# An antibody Fv against the toxin RelE

The surface of the addiction module toxin RelE covered by this antibody Fv comprised a loop, the strands beside it and a neighbouring helical stretch.

Target sequence: MYKVYRTETFDRRFRKLSNEEQKQIELIEQQLKINPFVGKPLGYKFFREKKIKGKRLYYLVYENIVLVLLVGLSDKKDQQATINLIKNRIPEYYDAVKKAIKED

Starting Fv: VH: EVQLVQSGAEVKKPGSSVKVSCKASGYTFTIYGTNWVRQAPGQGLEWMGEIIPLFDFTFYAQKFQGRVTITADKSTSTAYMELSSLRSEDTAVYYCARDPISSEKFGVLDYWGQGTTVTVSS VL: DIQMTQSPSSLSASVGDRVTITCRISENIYDELAWYQQKPGKAPKLLIYAADKLEDGVPSRFSGSGSGTDFTLTISSLQPEDFATYYCQHKYDSILTFGQGTKLEIK

This is the structural model for those sequences.
């Protein structure tokens, strides 16, 4: 079973969402614990998206450490900008996850 | 200055193996994907696989699964591609190329090695 | 698996001509398509990434367009050094796929 984590940025955005949107994301998190590859790949197997009503959820899959990191949300109009932001931070995301696991 | 320098040409017999090296310089090797692409005479480009040392991830084209092994030595910034059970159809130029996975060029091969000719003949 | 169809397979043109090469993909890939040029005996060279972004050092007569499933490489005024083979490329689910190539020959 995969551990599912959120970045601080993702969690802040999550807390501002409607109750309906939050429930949809929580259901997705449970789904990703069982099979993190259900989302559409964005180039690599480890970078994926899931559709929710009116938005896209973006996440990274670290198979080697059995972990999913939720890294972004976008509206329809912000999809490419959000994807590009995530692409530019991929090594930083992994470094942060590695440090968090070592401290566990 | 980004460079990918490959090992020299090889002549091999059917049933043997070949291991081609690709030494990277001018960039942080571990945070880029190193890809292997071959081209048989008169043919198009054929992707074989990729290694991303940062994650210790390796990906293979289905056609080569079981015959190709891609590795990297982080201390020397060198990637290797080994193809086993060689056949005459494996005669090709073998290229390494990098994917800048942390940029807008994500999934693209921006720099290529010079190529290594492998000839398989009896 | 992603299917990529590049057309035409070969093309004859004269210096000064406008040339268009197309690439069609079986899946919506947003803008994640690249174009390469390859001359005989040389490694491929990146021309265009992200559908329409020109790689540094590539002449402005090269341009890319398209999104989703249909993409185009255009050479606005063909030069003698542009006679080469052109490939489109995409990566999906960590699998990298090239189009079959378009050989551009001098008429």
């Amino acid at each position: 079973m995969y551990k599912v984590y959120r970045t601080e940025t993702f969690d802040r955005r999550f807390r501002k969402l409607s109750n309906e949107e939050q429930k949809q994301i929580e259901l997705i998190e449970q789904q990703l614990k069982i099979n993190p590859f259900v989302g559409k790949p964005l180039g690599y197997k480890f970078f994926r998206e899931k559709k929710i009503k009116g938005k896209r959820l973006y996440y990274l899959v670290y198979e080697n450490i059995v972990l999913v990191l939720l890294v972004g949300l976008s509206d329809k109009k912000d999809q490419q900008a959000t994807i590009n932001l995530i692409k530019n931070r991929i090594p930083e995301y992994y470094d942060a996850v590695k440090k968090a696991i070592k401290e566990d | 200055e980004v460079q990918l320098v490959q090992s020299g040409a090889e002549v091999k017999k059917p049933g043997s193996s070949v291991k081609v090296s690709c030494k990277a310089s001018g960039y942080t090797f571990t945070i880029y994907g190193t890809n292997w692409v071959r081209q048989a005479p008169g043919q198009g480009l054929e992707w074989m696989g990729e290694i991303i040392p940062l994650f210790d991830f390796t990906f293979y084209a289905q056609k080569f699964q079981g015959r190709v092994t891609i590795t990297a030595d982080k201390s020397t910034s060198t990637a290797y591609m080994e193809l086993s059970s060689l056949r005459s159809e494996d005669t090709a130029v073998y290229y390494c190329a990098r994917d800048p996975i942390s940029s807008e060029k994500f999934g693209v091969l921006d720099y290529w090695g010079q190529g290594t000719t492998v000839t398989v003949s009896s | 698996d992603i299917q990529m169809t590049q057309s035409p397979s070969s093309l004859s043109a004269s210096v000064g001509d406008r040339v268009t090469i197309t690439c069609r993909i079986s899946e919506n890939i947003y803008d994640e398509l690249a174009w390469y040029q390859q001359k005989p005996g040389k490694a491929p060279k990146l021309l265009i990434y992200a559908a329409d972004k020109l790689e540094d050092g590539v002449p402005s007569r090269f341009s890319g367009s398209g999104s989703g499933t249909d993409f185009t490489l255009t050479i606005s005024s063909l030069q003698p050094e542009d006679f080469a083979t052109y490939y489109c490329q995409h990566k999906y689910d960590s699998i990298l796929t090239f189009g079959q190539g378009t050989k551009l020959e001098i008429k």

Nothing was tested at the bench; every structure and every effect on binding came from a model. Numbering is sequential along each chain. Binder residues are marked heavy or light, and all others belong to the target. Each trial began from the baseline, the best design up to that point.

## The heavy-chain loops beside Y44 and K87

Trial 1 combined heavy I31L, S103G and V108S. Heavy I31 had grazed P91, heavy S103 had brushed K87 and N88, and heavy V108 had made no lasting contact. Scored against the target, the variant showed a predicted gain in affinity, and all three swaps entered the baseline. Heavy L31 settled against P91, and heavy G103 formed a main-chain hydrogen bond with K87. Glycine's flexibility may have let CDR-H3 approach the helix, although no swap could be credited alone.

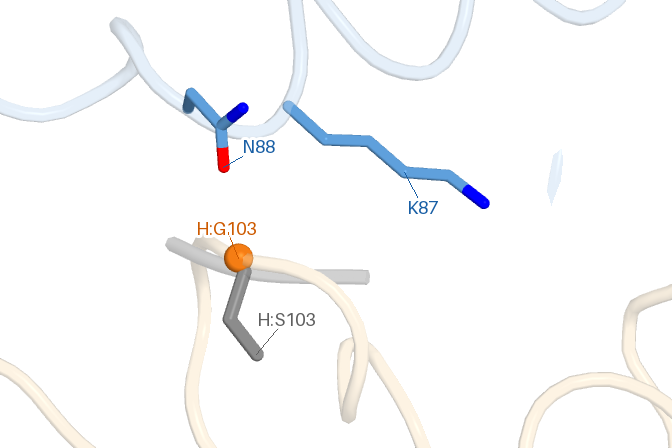
Heavy S103G near target K87 and N88, with the old side chain gray, the new one orange and target residues blue. Here and below, any dashes link polar atoms that lie close in one sampled model; the text follows the consensus of the predictions, so the two can differ.

Trial 2 made heavy F59A, heavy F106Y and light Y92Q. Heavy F59 had rested on K45, heavy F106 against Y44, F47, K87 and I90, and light Y92 on P41. The model predicted that this variant would lose much of its affinity. Heavy Y106 kept those neighbours and added a hydrogen bond to the L42 backbone, but heavy A59 lost contact and light Q92 only skimmed P41 and G43. The new bond apparently could not repay the lost aromatic packing.

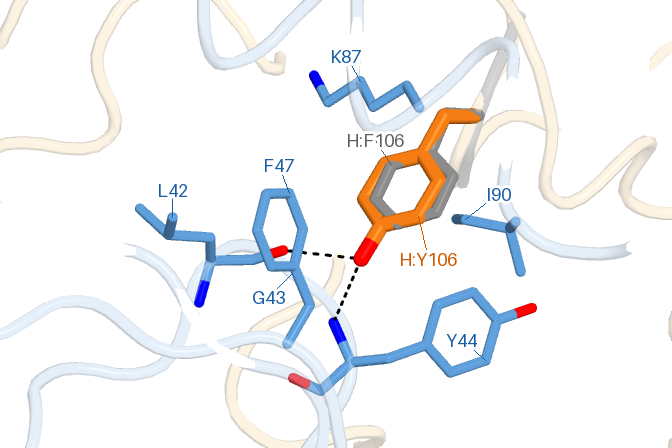
Heavy F106Y among target L42, Y44, F47, K87 and I90.

Trial 3 paired heavy F106Y, in the same largely hydrophobic site, with light Y92V at the P41 contact. The pair was notable for severely impairing predicted binding, despite leaving heavy F59 intact. The model could not place the Fv reliably. The added hydroxyl may have suited the site poorly, or valine may have been too short to cover P41.

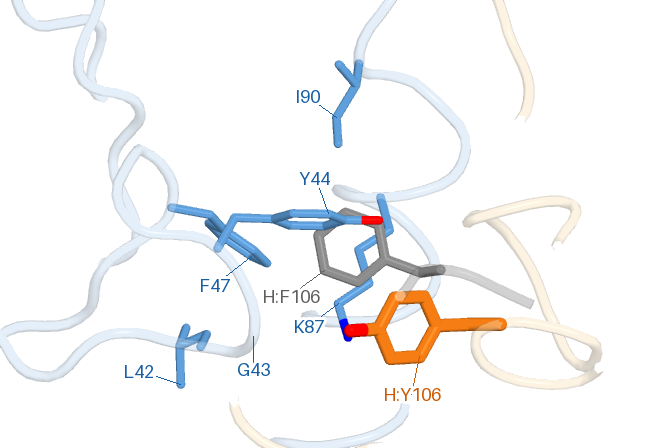
Heavy F106Y with target Y44, F47, K87 and I90.

Trial 4 altered CDR-H3 with heavy D99I, P100L and S102Q. Heavy D99 had hydrogen-bonded to Y44, heavy P100 had grazed it, and heavy S102 had lain against P91. Predicted binding after these swaps was reduced. Heavy Q102 still met P91, but heavy I99 only brushed Y44 and heavy L100 held no contact. Heavy F106 also lost F47, suggesting that bulkier residues or the missing proline had reshaped the loop.

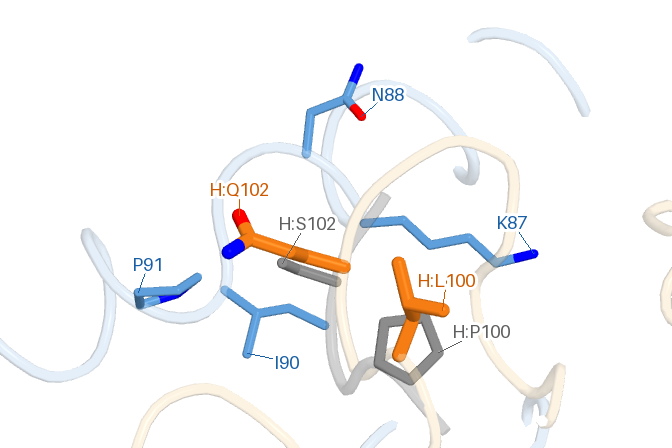
Heavy S102Q and P100L near target K87, N88, I90 and P91.

## The light chain along the target loop

Trial 5 introduced heavy F106K with light D93R and S94T. Heavy F106 had occupied the site between Y44 and I90. Light D93 had touched P41 and formed a salt bridge with R48, while light S94 had touched Y44 and bonded to the K45 backbone; both had made main-chain hydrogen bonds with G43. Against the baseline, the variant was predicted to be a far poorer binder, and no dependable complex emerged. Arginine facing R48 and lysine beside K87 could each have caused repulsion.

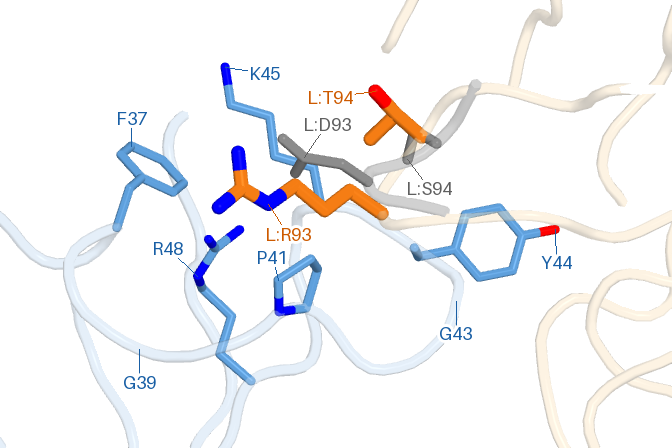
Light D93R and S94T laid onto the baseline's pose, near target P41, G43, Y44, K45 and R48.

Trial 6 combined heavy P100Y with light E32V and D93E. Heavy P100 had grazed Y44, light E32 had bonded to the G43 backbone and paired with K87, and light D93 had paired with R48. The model classed the variant as strongly affinity-lowering and left its position uncertain. Glutamate preserved the charge at light 93, so its extra length or either accompanying swap may have been responsible.

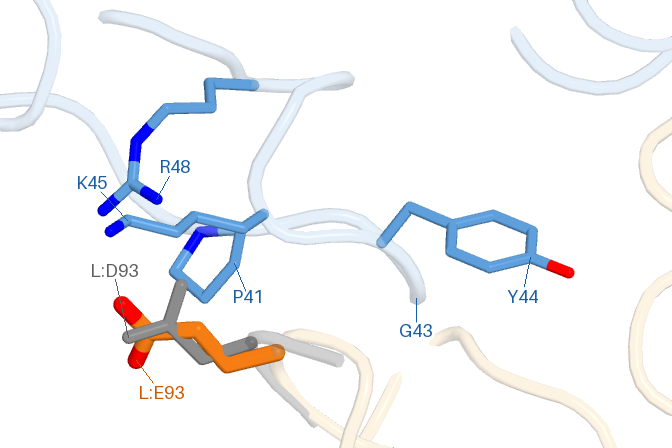
Light D93E near target P41, G43 and R48.

Trial 7 joined heavy F106K, again replacing the ring beside Y44 and I90, to light Y30T. Light Y30 had lain against L42, E49, Q79 and I83, hydrogen-bonding to E49 and Q79. Scoring gave a large predicted loss in affinity, with no trustworthy arrangement of the chains. Threonine keeps a hydroxyl but lacks tyrosine's reach, and lysine put charge among hydrophobic groups; either could have undone the fit.

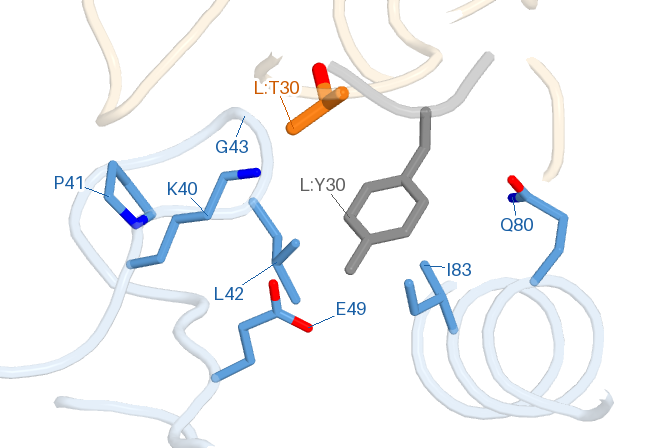
Light Y30T laid onto the baseline's pose, near target L42, E49 and I83.

## CDR-H3 and the helical face

Trial 8 made heavy D99A and E104D. Heavy D99 had hydrogen-bonded to Y44, whereas heavy E104 had just reached N88. The variant was predicted to gain affinity, and both swaps were carried forward. Heavy A99 merely brushed Y44, and heavy D104 stayed marginal at N88, so the contacts did not explain the gain. Partly burying an aspartate may have cost more than its hydrogen bond returned.

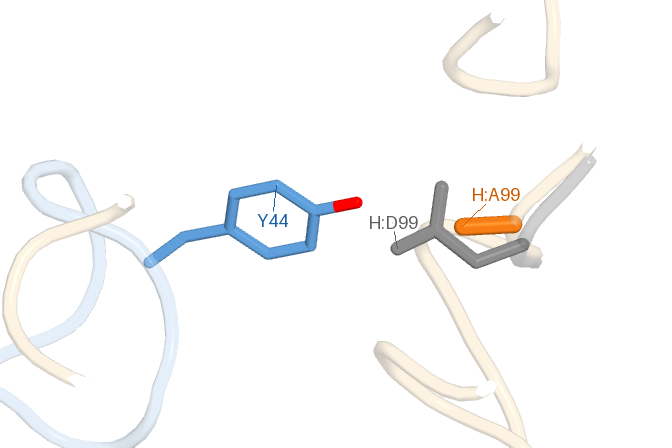
Heavy D99A beside target Y44.

Trial 9 combined heavy G103S with light N28Y and Y92I. Heavy G103 and light N28 had made backbone hydrogen bonds to K87 and K40 respectively, and light Y92 had covered P41. Together the swaps greatly impaired predicted binding, leaving the complex poorly defined. The starting design had accommodated serine at heavy 103, so that reversal seemed an incomplete explanation. Suspicion also fell on light Y92, whose replacement had now accompanied a loss three times.

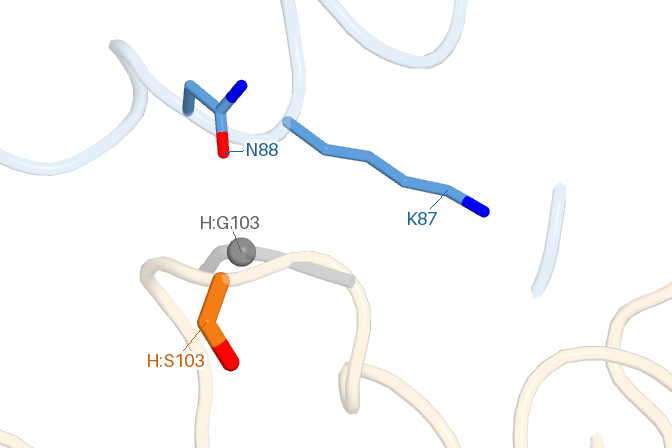
Heavy G103S laid onto the baseline's pose, near target K87 and N88.

Trial 10 made heavy S102L, at the contact with P91, and heavy D104P, at the fringe near N88. Binding after these swaps was reduced, according to the model. Both positions kept their partners, but light Y30 lost its bond to Q79, light D31 its contact with Q80 and light E32 its bond to G43. A bulkier, stiffer CDR-H3 may have shifted the light chain.

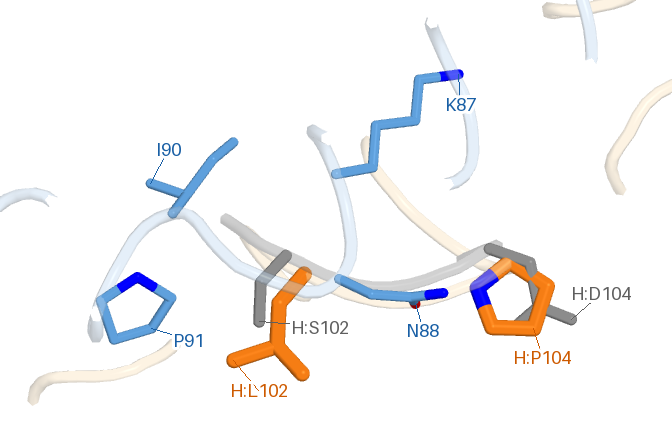
Heavy S102L and D104P near target K87, N88 and P91.

Trial 11 paired heavy S102V with light D93Y. The serine had met P91, and the aspartate had engaged P41, G43 and R48. Relative to the baseline, the pair was predicted to leave a much poorer binder, whose placement was unresolved. Tyrosine could not reproduce the salt bridge and may have crowded the target loop, though the branched valine could also have contributed.

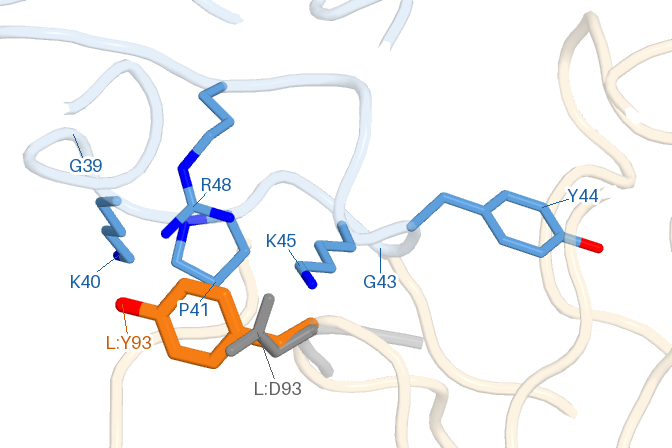
Light D93Y laid onto the baseline's pose, near target P41, G43 and R48.

## The CDR-H2 edge and CDR-L1

Trial 12 combined heavy F57L with light E32Q and Y92E. Heavy F57 had rested on F46 and N64, light E32 had bonded to G43 and K87, and light Y92 had covered P41. The prediction marked this variant as strongly affinity-lowering. Only glancing contacts remained: heavy L57 with F46 and E63, light Q32 with L42, G43 and K87, and light E92 with P41 and G43. Nothing appeared to compensate for the interactions given up.

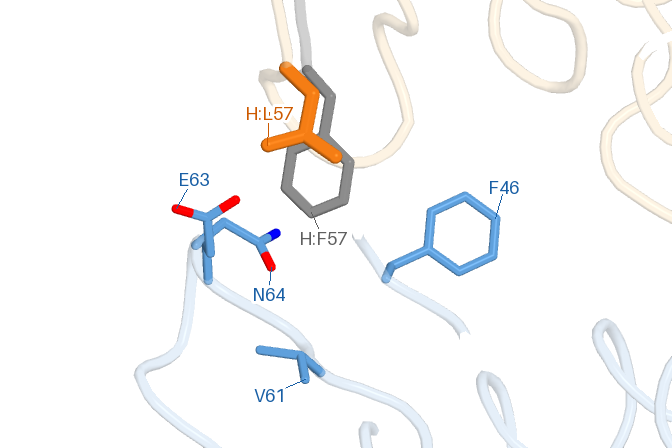
Heavy F57L near target F46, E63 and N64.

Trial 13 made heavy F57E and light E32L, again replacing the ring against F46 and N64 and the acid that bonded to G43 and K87. Scored against the target, the variant showed a predicted gain in affinity and became the baseline. Light L32 nestled against L42, and the heavy P100 backbone gained a hydrogen bond to Y44. Heavy E57 lay near the like-charged E63, hardly an obvious benefit, so the new hydrophobic contact was the likelier source. Both old side chains proved replaceable, which pointed toward light Y92E in the preceding trial.

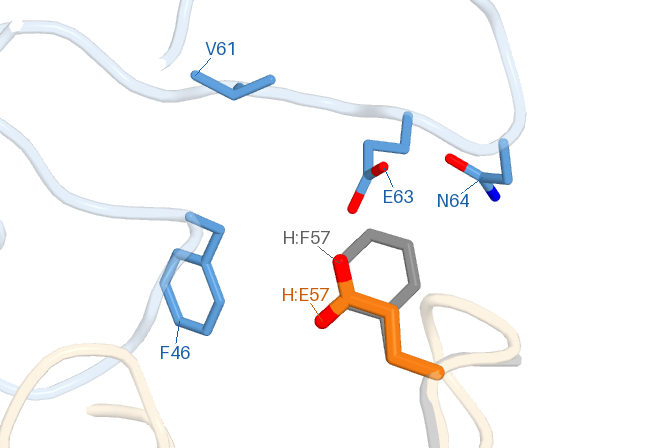
Heavy F57E near target F46, E63 and N64.

## Around Y44

Trial 14 introduced heavy I101F and G103K. Heavy I101 had pressed against Y44, and heavy G103 had bonded to the K87 backbone. The variant was expected to lose a great deal of affinity, and the model found no convincing way to seat it. Phenylalanine may have overfilled the space beside Y44, while lysine brought bulk and positive charge toward K87.

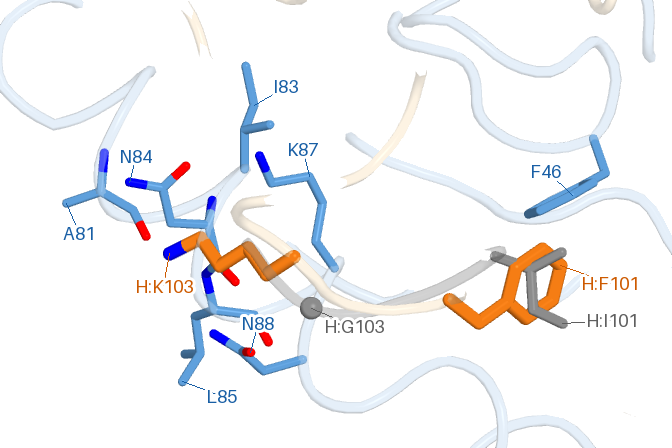
Heavy I101F and G103K laid onto the baseline's pose, near target F46, N84, K87 and N88.

Trial 15 paired heavy P100I with light D93G. The proline's backbone had bonded to Y44, and the aspartate had engaged P41, G43 and R48. These swaps also deserved attention, because they sharply impaired predicted binding. No reliable structure resulted. Glycine removed the charge facing R48, and both swaps could have loosened loops that offered backbone bonds to the target.

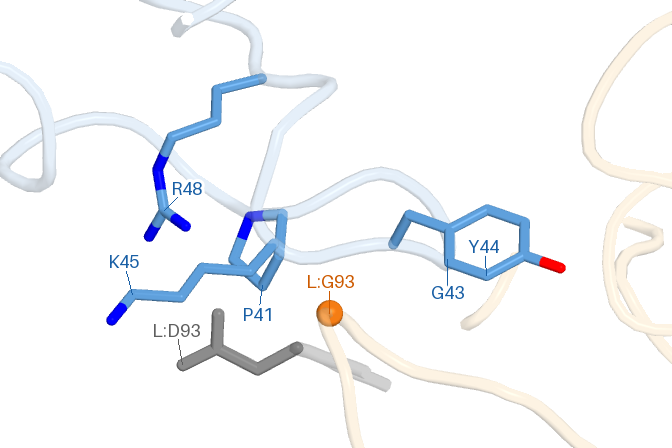
Light D93G laid onto the baseline's pose, near target P41, G43 and R48.

Trial 16 made heavy G107F and light N28Y. The glycine had grazed Y44, and the asparagine had bonded to K40 through its backbone. Predicted binding afterwards was essentially unchanged, and the baseline stood. Heavy F107 lay against G43 and Y44, and light D31 gained a backbone bond to Q80, but light K91 lost its hydrogen bond to Y44; these changes perhaps cancelled. Light Y28 kept the K40 bond, which needed no particular side chain.

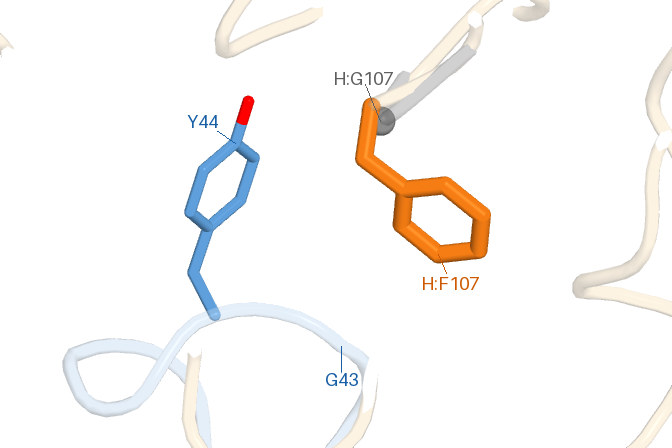
Heavy G107F beside target G43 and Y44.

## What the target wants

The best design came from trial 13 and carried heavy I31L, F57E, D99A, S103G, E104D and V108S with light E32L. It was predicted to bind far better than the start, with a confidently modelled interface.

Final Fv: VH: EVQLVQSGAEVKKPGSSVKVSCKASGYTFTLYGTNWVRQAPGQGLEWMGEIIPLFDETFYAQKFQGRVTITADKSTSTAYMELSSLRSEDTAVYYCARAPISGDKFGSLDYWGQGTTVTVSS VL: DIQMTQSPSSLSASVGDRVTITCRISENIYDLLAWYQQKPGKAPKLLIYAADKLEDGVPSRFSGSGSGTDFTLTISSLQPEDFATYYCQHKYDSILTFGQGTKLEIK

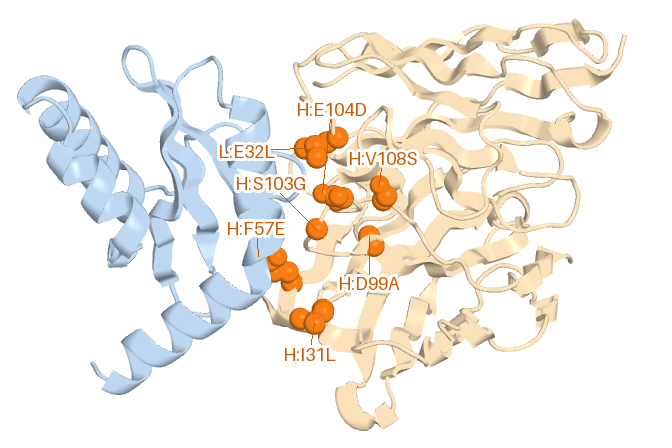
The final complex, with the target pale blue, the binder pale orange and side chains that differ from the start as orange spheres.

Since swaps always came in groups, individual preferences remained inferences. The predictions favored enclosing Y44 with nonpolar side chains at heavy I52, I101 and F106, and hydrogen bonds from heavy E50, light K91 and the heavy P100 backbone. Along the same target loop, they favored tyrosine at light 92 over P41, leucine at light 32 against L42, and aspartate at light 93 facing R48, with main-chain bonds from light D93 and S94 to G43. Light Y30 supplied a long, hydrogen-bonding aromatic toward E49 and Q79, while heavy F55, never varied, covered F46, Y62 and Y94.

In CDR-H3, the predictions favored small residues at heavy 99, 102 and 103, with proline retained at heavy 100. They argued against positive charge facing R48 or K87, extra bulk at heavy 101 to 103, and replacing heavy F106, light Y92 or light D93, since every variant that did so fared far worse.